Student: The target is a peptidase A2 domain-containing protein from Pleosporales fungi, possibly just one domain of it.

Its sequence is: MDTLPSPFSIEVNGKPIAKIGDGESTKTQAKVDSGSDAAVFELKNGRLGCGGWMLGRNLTEDRSMLPKKVLWFKMAEEQERTIQPVTAEKDGDSYVLMFGGKRLIEEDGDVLASLFDDELPIVIVKMK

The starting design, a 63-residue minibinder, is: NPLNPAEREAAREYRRSLRWYRKIMRRLRRQYRNGEITEEVLRQYRYVVEEYRIVERLLRRLQ

In silico complex, binder last:
Amino acid sequence: MDTLPSPFSIEVNGKPIAKIGDGESTKTQAKVDSGSDAAVFELKNGRLGCGGWMLGRNLTEDRSMLPKKVLWFKMAEEQERTIQPVTAEKDGDSYVLMFGGKRLIEEDGDVLASLFDDELPIVIVKMK
Amino acid sequence: NPLNPAEREAAREYRRSLRWYRKIMRRLRRQYRNGEITEEVLRQYRYVVEEYRIVERLLRRLQ
């Protein structure tokens, strides 16, 4: 599904995806950080939004097998079509998010998407 | 000579890449041992080994 009914936050291994600061550049690496305010997202028509920003994978990525960056896109400067869609699948009482069809991971505080489906962290979608 | 901020960031990115290449190589070796031998698995393994060597050299040049 490409739309969720209410706002939510995202935790990766118990750490929330941090809110992006207004002074940051477009295509800034998304972070998890327990010491920062959690970003509050809305998912609508495959667009994962937070204020004037979208979270996602760049349409153009390197062709390596390494994890892909999950970035903040400043929508005043970006076109939505350059950002890969985000979808959600219902899983019991919660949701599983897919970034361009891939699951989230975290490494050294960076939010990434893994090209593999083993050794995935616990990702919690906390509906508001 | 100590690394400047940009070189420290590059070194962190290289070390992350090397950790992931090792994980990928382990996964591909497991598929090989389990009899999942395909031309695709062999091609991926050769590719990852080459990428690992390139990044390893880049990291060494910073240090």
């Amino acid at each position: 599904m490409d739309t969720l009914p209410s706002p939510f936050s995202i935790e990766v291994n118990g750490k929330p995806i941090a809110k992006i600061g207004d002074g940051e550049s477009t295509k800034t690496q998304a972070k998890v950080d327990s010491g920062s305010d959690a970003a509050v997202f809305e998912l609508k028509n495959g667009r994962l939004g937070c204020g004037g920003w979208m979270l996602g994978r760049n349409l153009t990525e390197d062709r390596s097998m390494l994890p892909k960056k999950v970035l903040w896109f400043k929508m005043a400067e970006e076109q939505e079509r350059t950002i890969q869609p985000v979808t959600a699948e219902k899983d019991g009482d919660s949701y599983v998010l897919m970034f361009g069809g891939k699951r989230l991971i975290e490494e050294d505080g960076d939010v990434l998407a893994s090209l593999f489906d083993d050794e995935l962290p616990i990702v919690i979608v906390k509906m508001k | 000579n100590p690394l400047n901020p940009a070189e420290r960031e590059a070194a962190r990115e290289y070390r992350r890449s090397l950790r992931w290449y090792r994980k990928i190589m382990r996964r591909l070796r497991r598929q090989y041992r389990n009899g999942e031998i395909t031309e695709e698995v062999l091609r991926q393994y050769r590719y990852v080994v080459e990428e690992y060597r390139i990044v390893e050299r880049l990291l060494r040049r910073l240090q």

What is the site like?

Tutor: It is mostly loops, with some strand. The target offers nonpolar side chains at Met65, Leu66, Pro67 and Phe116, and acidic ones at Glu107, Asp108, Asp110, Asp118 and Glu119. The binder faces it with helices 1 and 2. All structures and outcomes here come from predicted interfaces, with no affinity measured.

Student: The first round makes R19Y, in the binder's helix 1. How does it fare?

Tutor: It is predicted to be deleterious. Arg19 forms salt bridges with the target's Glu107 and Asp108, which a neutral tyrosine cannot replace. That may be the cost, though the variant's placement is too uncertain to read its contacts. Arg19 stays.

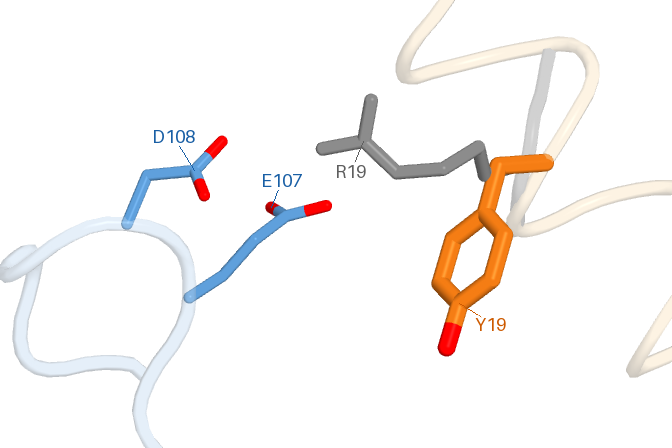
R19Y beside the target's Glu107 and Asp108, with the old side chain gray, the new one orange and target residues blue. These views use one predicted model apiece and draw its polar contacts as dashes; some don't hold up in repeat predictions, and the text doesn't count them.

Student: What about S17A and R27I together, both in helix 1?

Tutor: The pair scores above the start and becomes the best design so far. Ala17 touches the target's Leu66, as serine does. Ile27 gives up arginine's salt bridge to the target's Asp118 but lies against both that residue and Phe116. The binder's Arg26 gains a salt bridge to Glu119, while its Arg16 loses a hydrogen bond to the Glu107 backbone. This round alone cannot divide the credit.

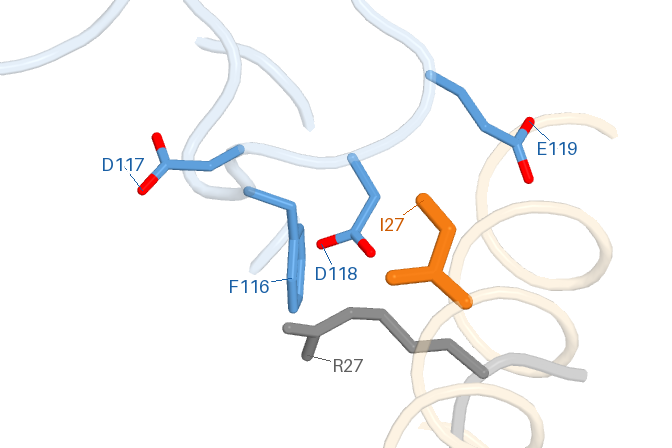
R27I with the target's Phe116, Asp117, Asp118 and Glu119.

Student: And if that position then takes I27K?

Tutor: The predicted effect is negative, so Ile27 stays. Lysine touches the target's Phe116 and restores a salt bridge to Asp118, but the binder's Arg26 loses its bridge to Glu119. Elsewhere new bridges form, while the binder's Arg12 approaches the like-charged Lys31 of the target. Position 27 may suit a nonpolar side chain better than a charge, even beside an acid.

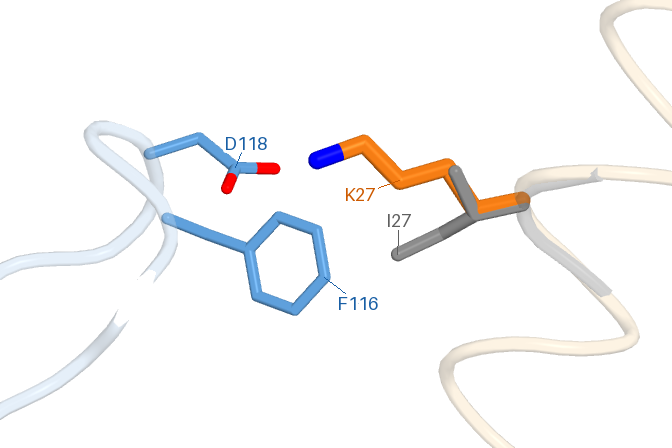
I27K near the target's Phe116 and Asp118, with the old binder laid onto the new pose.

Student: How does Y21H, also in helix 1, compare?

Tutor: It scores below the best design so far and is dropped. Both rings touch the target's Leu66, but with histidine the binder's Ala17 loses contact with that leucine. The smaller, more polar ring probably covers this greasy spot less well.

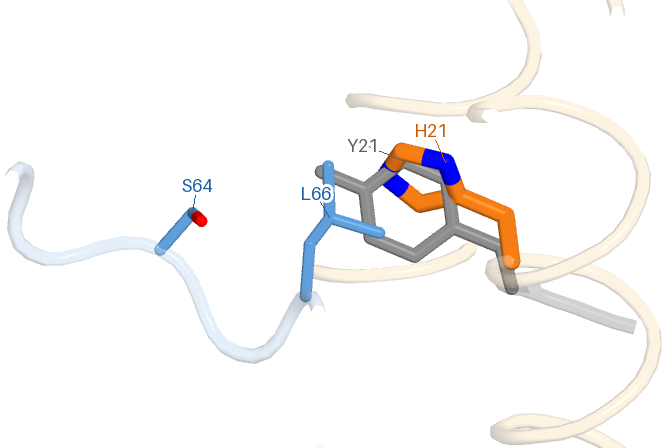
Y21H with the target's Ser64 and Leu66.

Student: What happens with W20R, next door?

Tutor: It is predicted to impair binding. Trp20 rests against the target's Pro67, Ile105 and Glu107, and hydrogen bonds to that glutamate. Arginine trades Ile105 for Leu66 and forms a salt bridge to Glu107, but the binder's Arg16 and Arg19 lose interactions with the same acid. The new charge may just compete with its neighbors, so it is not kept.

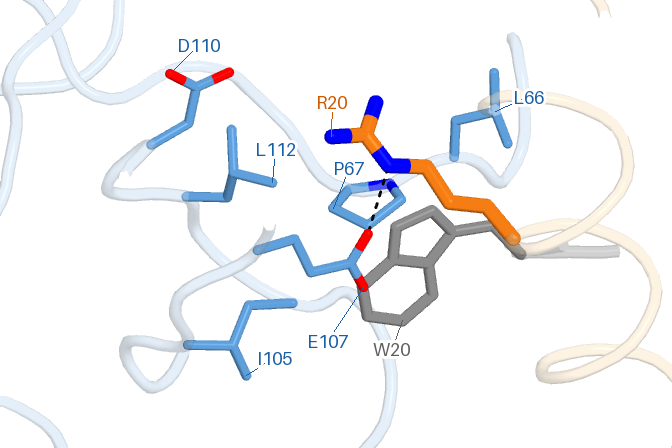
W20R among the target's Leu66, Pro67, Ile105, Glu107, Asp110 and Leu112.

Student: Over on helix 2, what does Y47F do?

Tutor: It is predicted to be neutral, and tyrosine stays. Either ring leans on the target's Met65, so the tyrosine hydroxyl appears to add little.

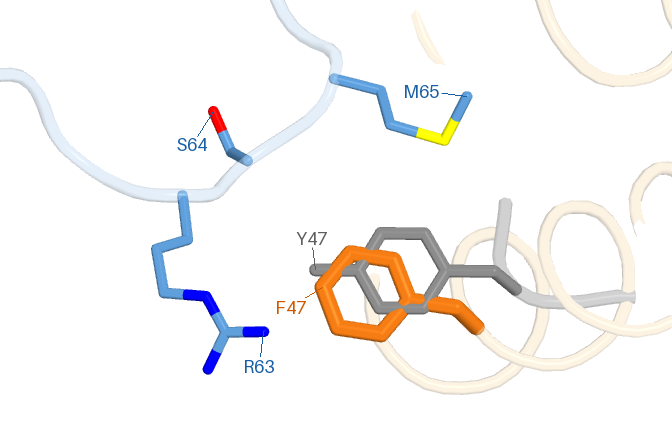
Y47F beside the target's Arg63, Ser64 and Met65.

Student: The next round combines R26H and I27T in helix 1. What is the result?

Tutor: The calculation disfavors the pair, and neither is kept. His26 fails to hold the target, whereas Arg26 pairs with its Glu119. Thr27 hydrogen bonds to the target's Asp118 but gives up isoleucine's snug contact there and with Phe116. Either mutation, or both, could be responsible.

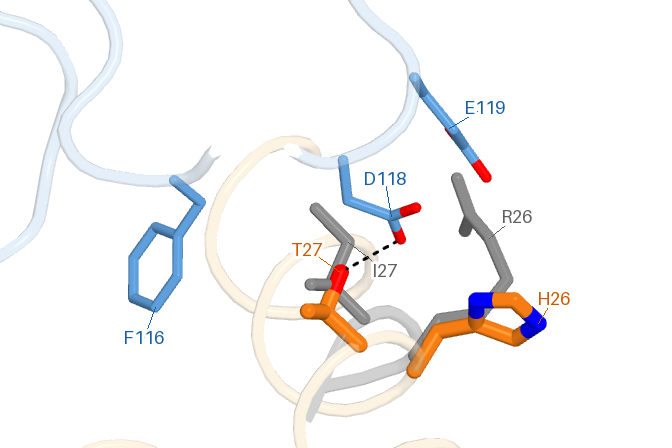
R26H and I27T with the target's Phe116, Asp118 and Glu119.

Student: And A17S, which restores the starting residue?

Tutor: It scores level with the best design so far, which keeps Ala17. Both small side chains touch the target's Leu66. Since serine does as well, the earlier gain from S17A with R27I most likely comes from the isoleucine.

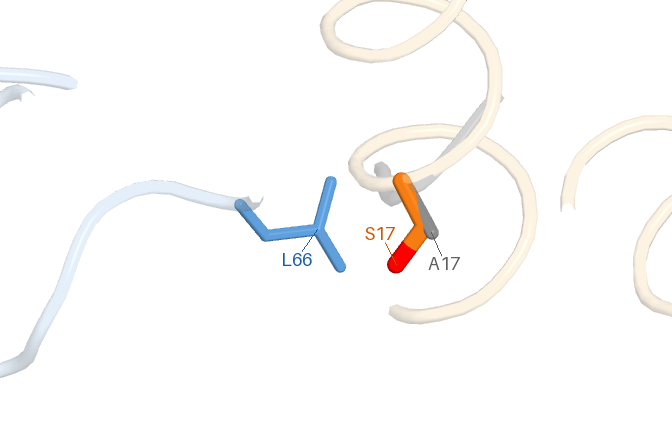
A17S next to the target's Leu66.

Student: Back on helix 2, how does Y47Q fare?

Tutor: It is predicted to be strongly beneficial and is carried forward. Glutamine keeps the contact with the target's Met65 and adds a hydrogen bond to the backbone of Arg63. The binder's Glu51 also gains one, to the Met65 backbone. A slim, flexible amide plausibly reaches backbone groups in this loop that the aromatic rings cannot. The gain comes even though the binder's Arg16 and Arg19 lose salt bridges to Asp110 and Asp108, respectively.

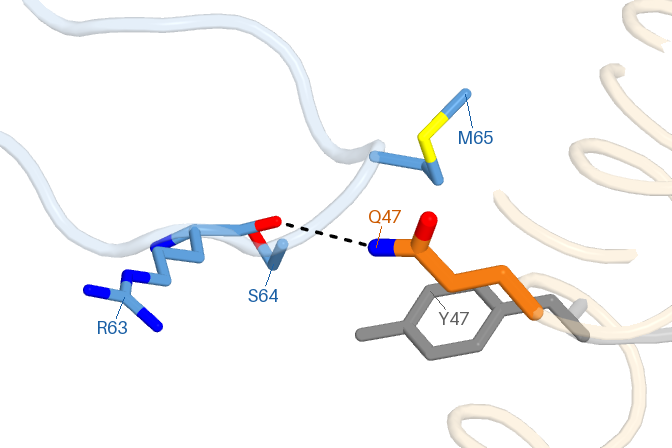
Y47Q with the target's Arg63, Ser64 and Met65.

Student: What does reversing a charge in helix 1 with R29E do?

Tutor: The predicted effect is negligible, and Arg29 stays. Neither side chain makes lasting contact with the target, which probably explains the tolerance. The binder's Arg16 picks up salt bridges to the target's Glu107 and Asp110, without shifting the outcome.

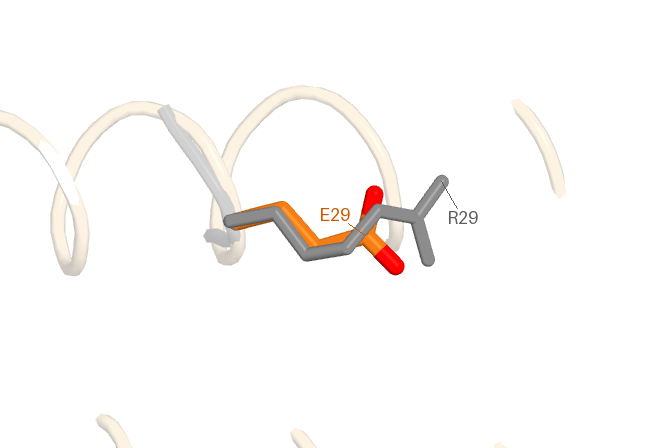
R29E, with no target residue close enough to be drawn.

Student: What about Q47M in helix 2?

Tutor: It is disfavored by the calculation, so Gln47 remains. Methionine is similar in size and still touches the target's Met65, but the hydrogen bond to the Arg63 backbone disappears. With tyrosine and phenylalanine also lacking that bond, the amide looks like the useful feature.

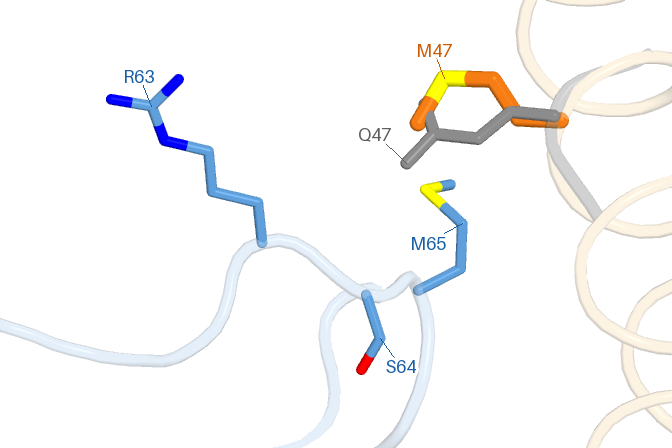
Q47M beside the target's Arg63, Ser64 and Met65.

Student: Returning to helix 1, how does W20I do?

Tutor: It is predicted to improve binding and joins the best design so far. Isoleucine keeps tryptophan's contacts with the target's Leu66, Pro67 and Glu107, while giving up Ile105 and the hydrogen bond to Glu107. The binder's Arg16 switches its salt bridge from Asp108 to Asp110, Arg19 regains Asp108, and Arg30 loses Asp118. A compact nonpolar residue may cover this patch while leaving room for the neighboring arginines, without competing for their partners as Arg20 might.

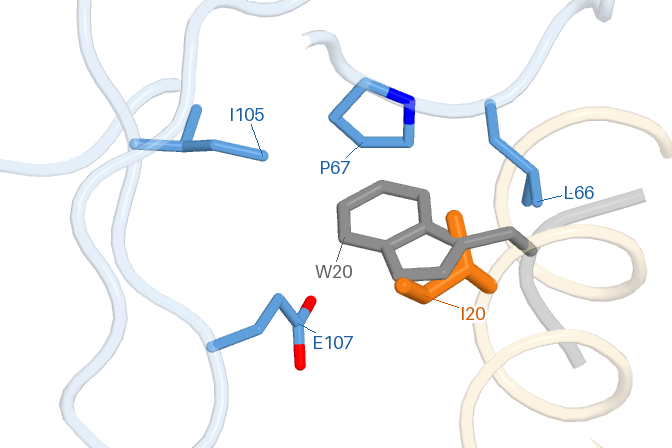
W20I with the target's Leu66, Pro67, Ile105 and Glu107.

Student: And K23G, a turn further along?

Tutor: It comes out neutral in the calculation, and Lys23 stays. Glycine loses the salt bridge to the target's Glu107. That bridge seems dispensable, perhaps because the binder's Arg16 and Arg19 already engage the same residue.

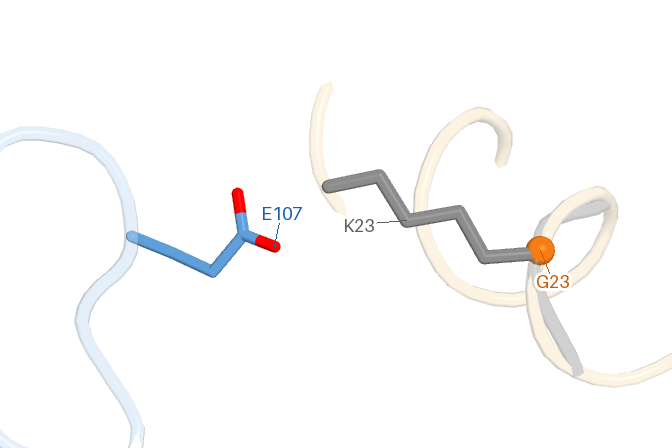
K23G near the target's Glu107.

Student: What comes of I24V in helix 1 together with E51K in helix 2?

Tutor: The pair scores far below the best design so far and is discarded. Beforehand, Ile24 touches the target's Phe116, while Glu51 nestles against Ser64 and Met65 and hydrogen bonds to the Met65 backbone. Valine shortens one side chain and lysine reverses the other's charge. The variant has no reliable predicted placement, and this round cannot separate the two effects.

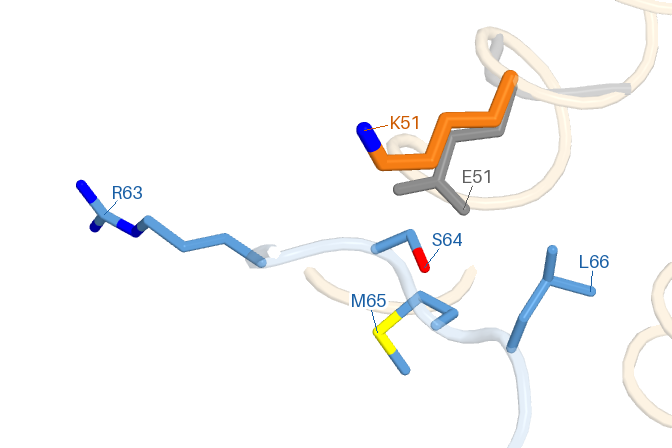
E51K near the target's Arg63, Ser64, Met65 and Leu66, with the variant laid onto the earlier design's pose.

Student: How does R16P in helix 1 turn out?

Tutor: Its predicted effect is strongly negative, so Arg16 stays. Arginine hydrogen bonds to the target's Glu107 backbone and forms a salt bridge with Asp110, whereas proline only grazes Asp108. Proline also lacks the backbone NH that a helix relies on, so a disturbed helix may add to the loss.

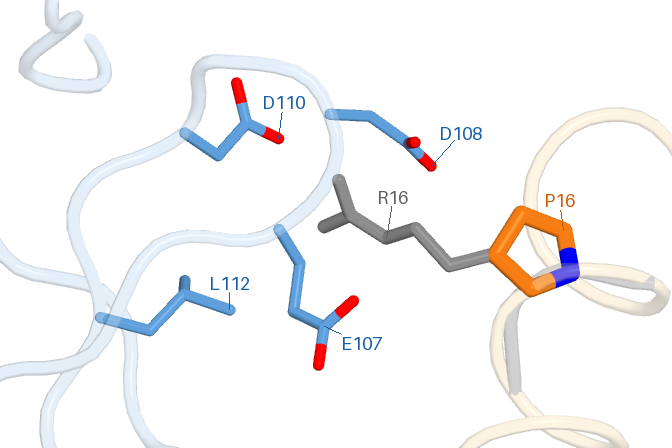
R16P with the target's Glu107, Asp108, Asp110 and Leu112.

Student: And R30W, further down that helix?

Tutor: The calculation shows no real difference, and Arg30 is retained. Tryptophan gives up the salt bridge to the target's Glu119 and finds no stable contact in return. The binder's Arg26 also pairs with Glu119, which may make this bridge redundant.

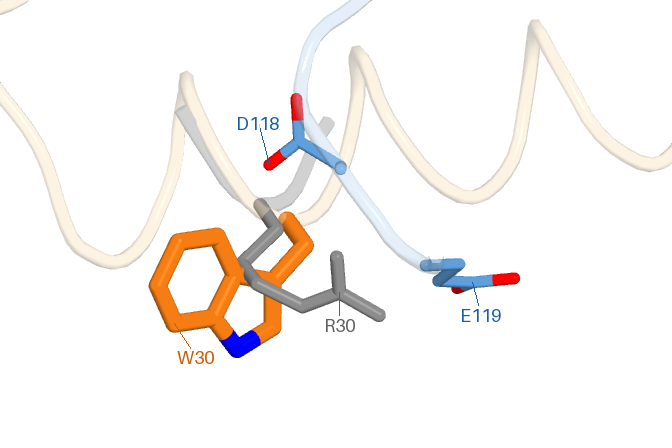
R30W near the target's Asp118 and Glu119.

Student: What does E51K do by itself?

Tutor: It is predicted to be strongly deleterious, and Glu51 stays. Lysine loses the contacts with the target's Ser64 and Met65, including the backbone hydrogen bond. A carboxylate can accept a bond from a backbone NH and lysine cannot, which is a likely reason. Contacts along helix 1 shift too, with the binder's Ala17 leaving Leu66 and Leu28 leaving Phe116. This mutation could account for the earlier pair's large drop, so the effect of I24V remains unknown.

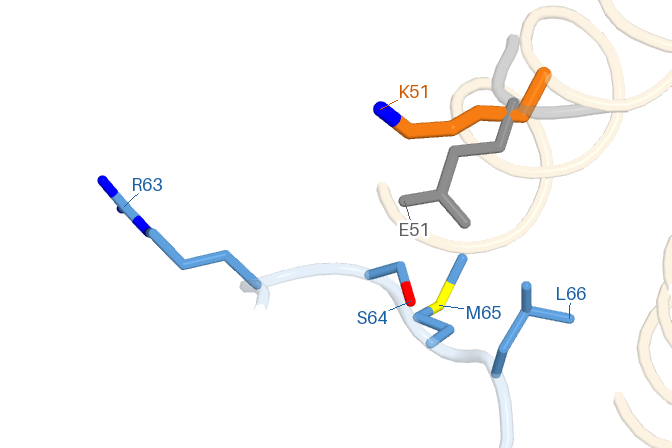
E51K with the target's Arg63, Ser64, Met65 and Leu66.

Student: How about I27F in helix 1?

Tutor: It scores about even with the best design so far, so Ile27 stays. In this design isoleucine touches the target's Asp118 and Glu119, whereas phenylalanine touches Phe116 and Asp118. The binder's Leu28 loses Phe116, its Arg26 and Arg30 lose Glu119, and Arg30 pairs with Asp118 instead. These exchanges seem to cancel, leaving either nonpolar residue acceptable.

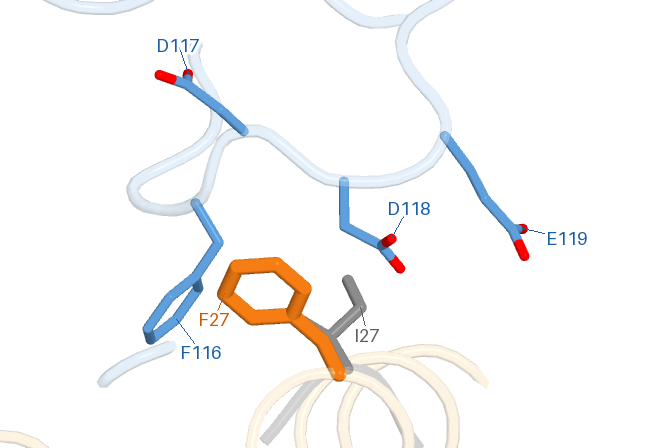
I27F with the target's Phe116, Asp117, Asp118 and Glu119.

Student: Which design is best overall?

Tutor: The one carrying S17A, W20I, R27I and Y47Q. It scores far above the start, and its interface is predicted with confidence.

Its sequence is: NPLNPAEREAAREYRRALRIYRKIMRILRRQYRNGEITEEVLRQYRQVVEEYRIVERLLRRLQ

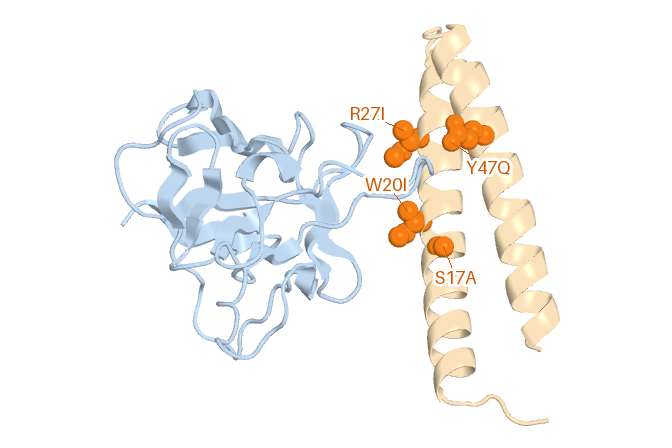
The whole final complex, with the target pale blue, the binder pale orange and side chains that differ from the start as orange spheres.

Student: So what does this target want from a binder?

Tutor: On helix 2, the predictions favor side chains that hydrogen bond to the target's loop backbone while lying against Met65: glutamine at 47 for Arg63, and glutamate at 51 for Met65 itself.

On helix 1, they favor arginines at 16 and 19, facing the target's Glu107, Asp108 and Asp110. Over the target's Leu66 they favor compact, nonpolar isoleucine at 20 and tyrosine at 21, with either alanine or serine at 17. Position 27 does best with isoleucine or phenylalanine, near the target's Phe116 and Asp118. Binder positions 23, 29 and 30 each tolerate the one replacement tried.

The predictions argue against lysine at 51, proline at 16, tyrosine at 19, histidine at 21, and aromatic rings or methionine at 47. They also disfavor positive charges at 20 and 27: although the site is acidic, a salt bridge at either position scores below a well-fitted nonpolar side chain.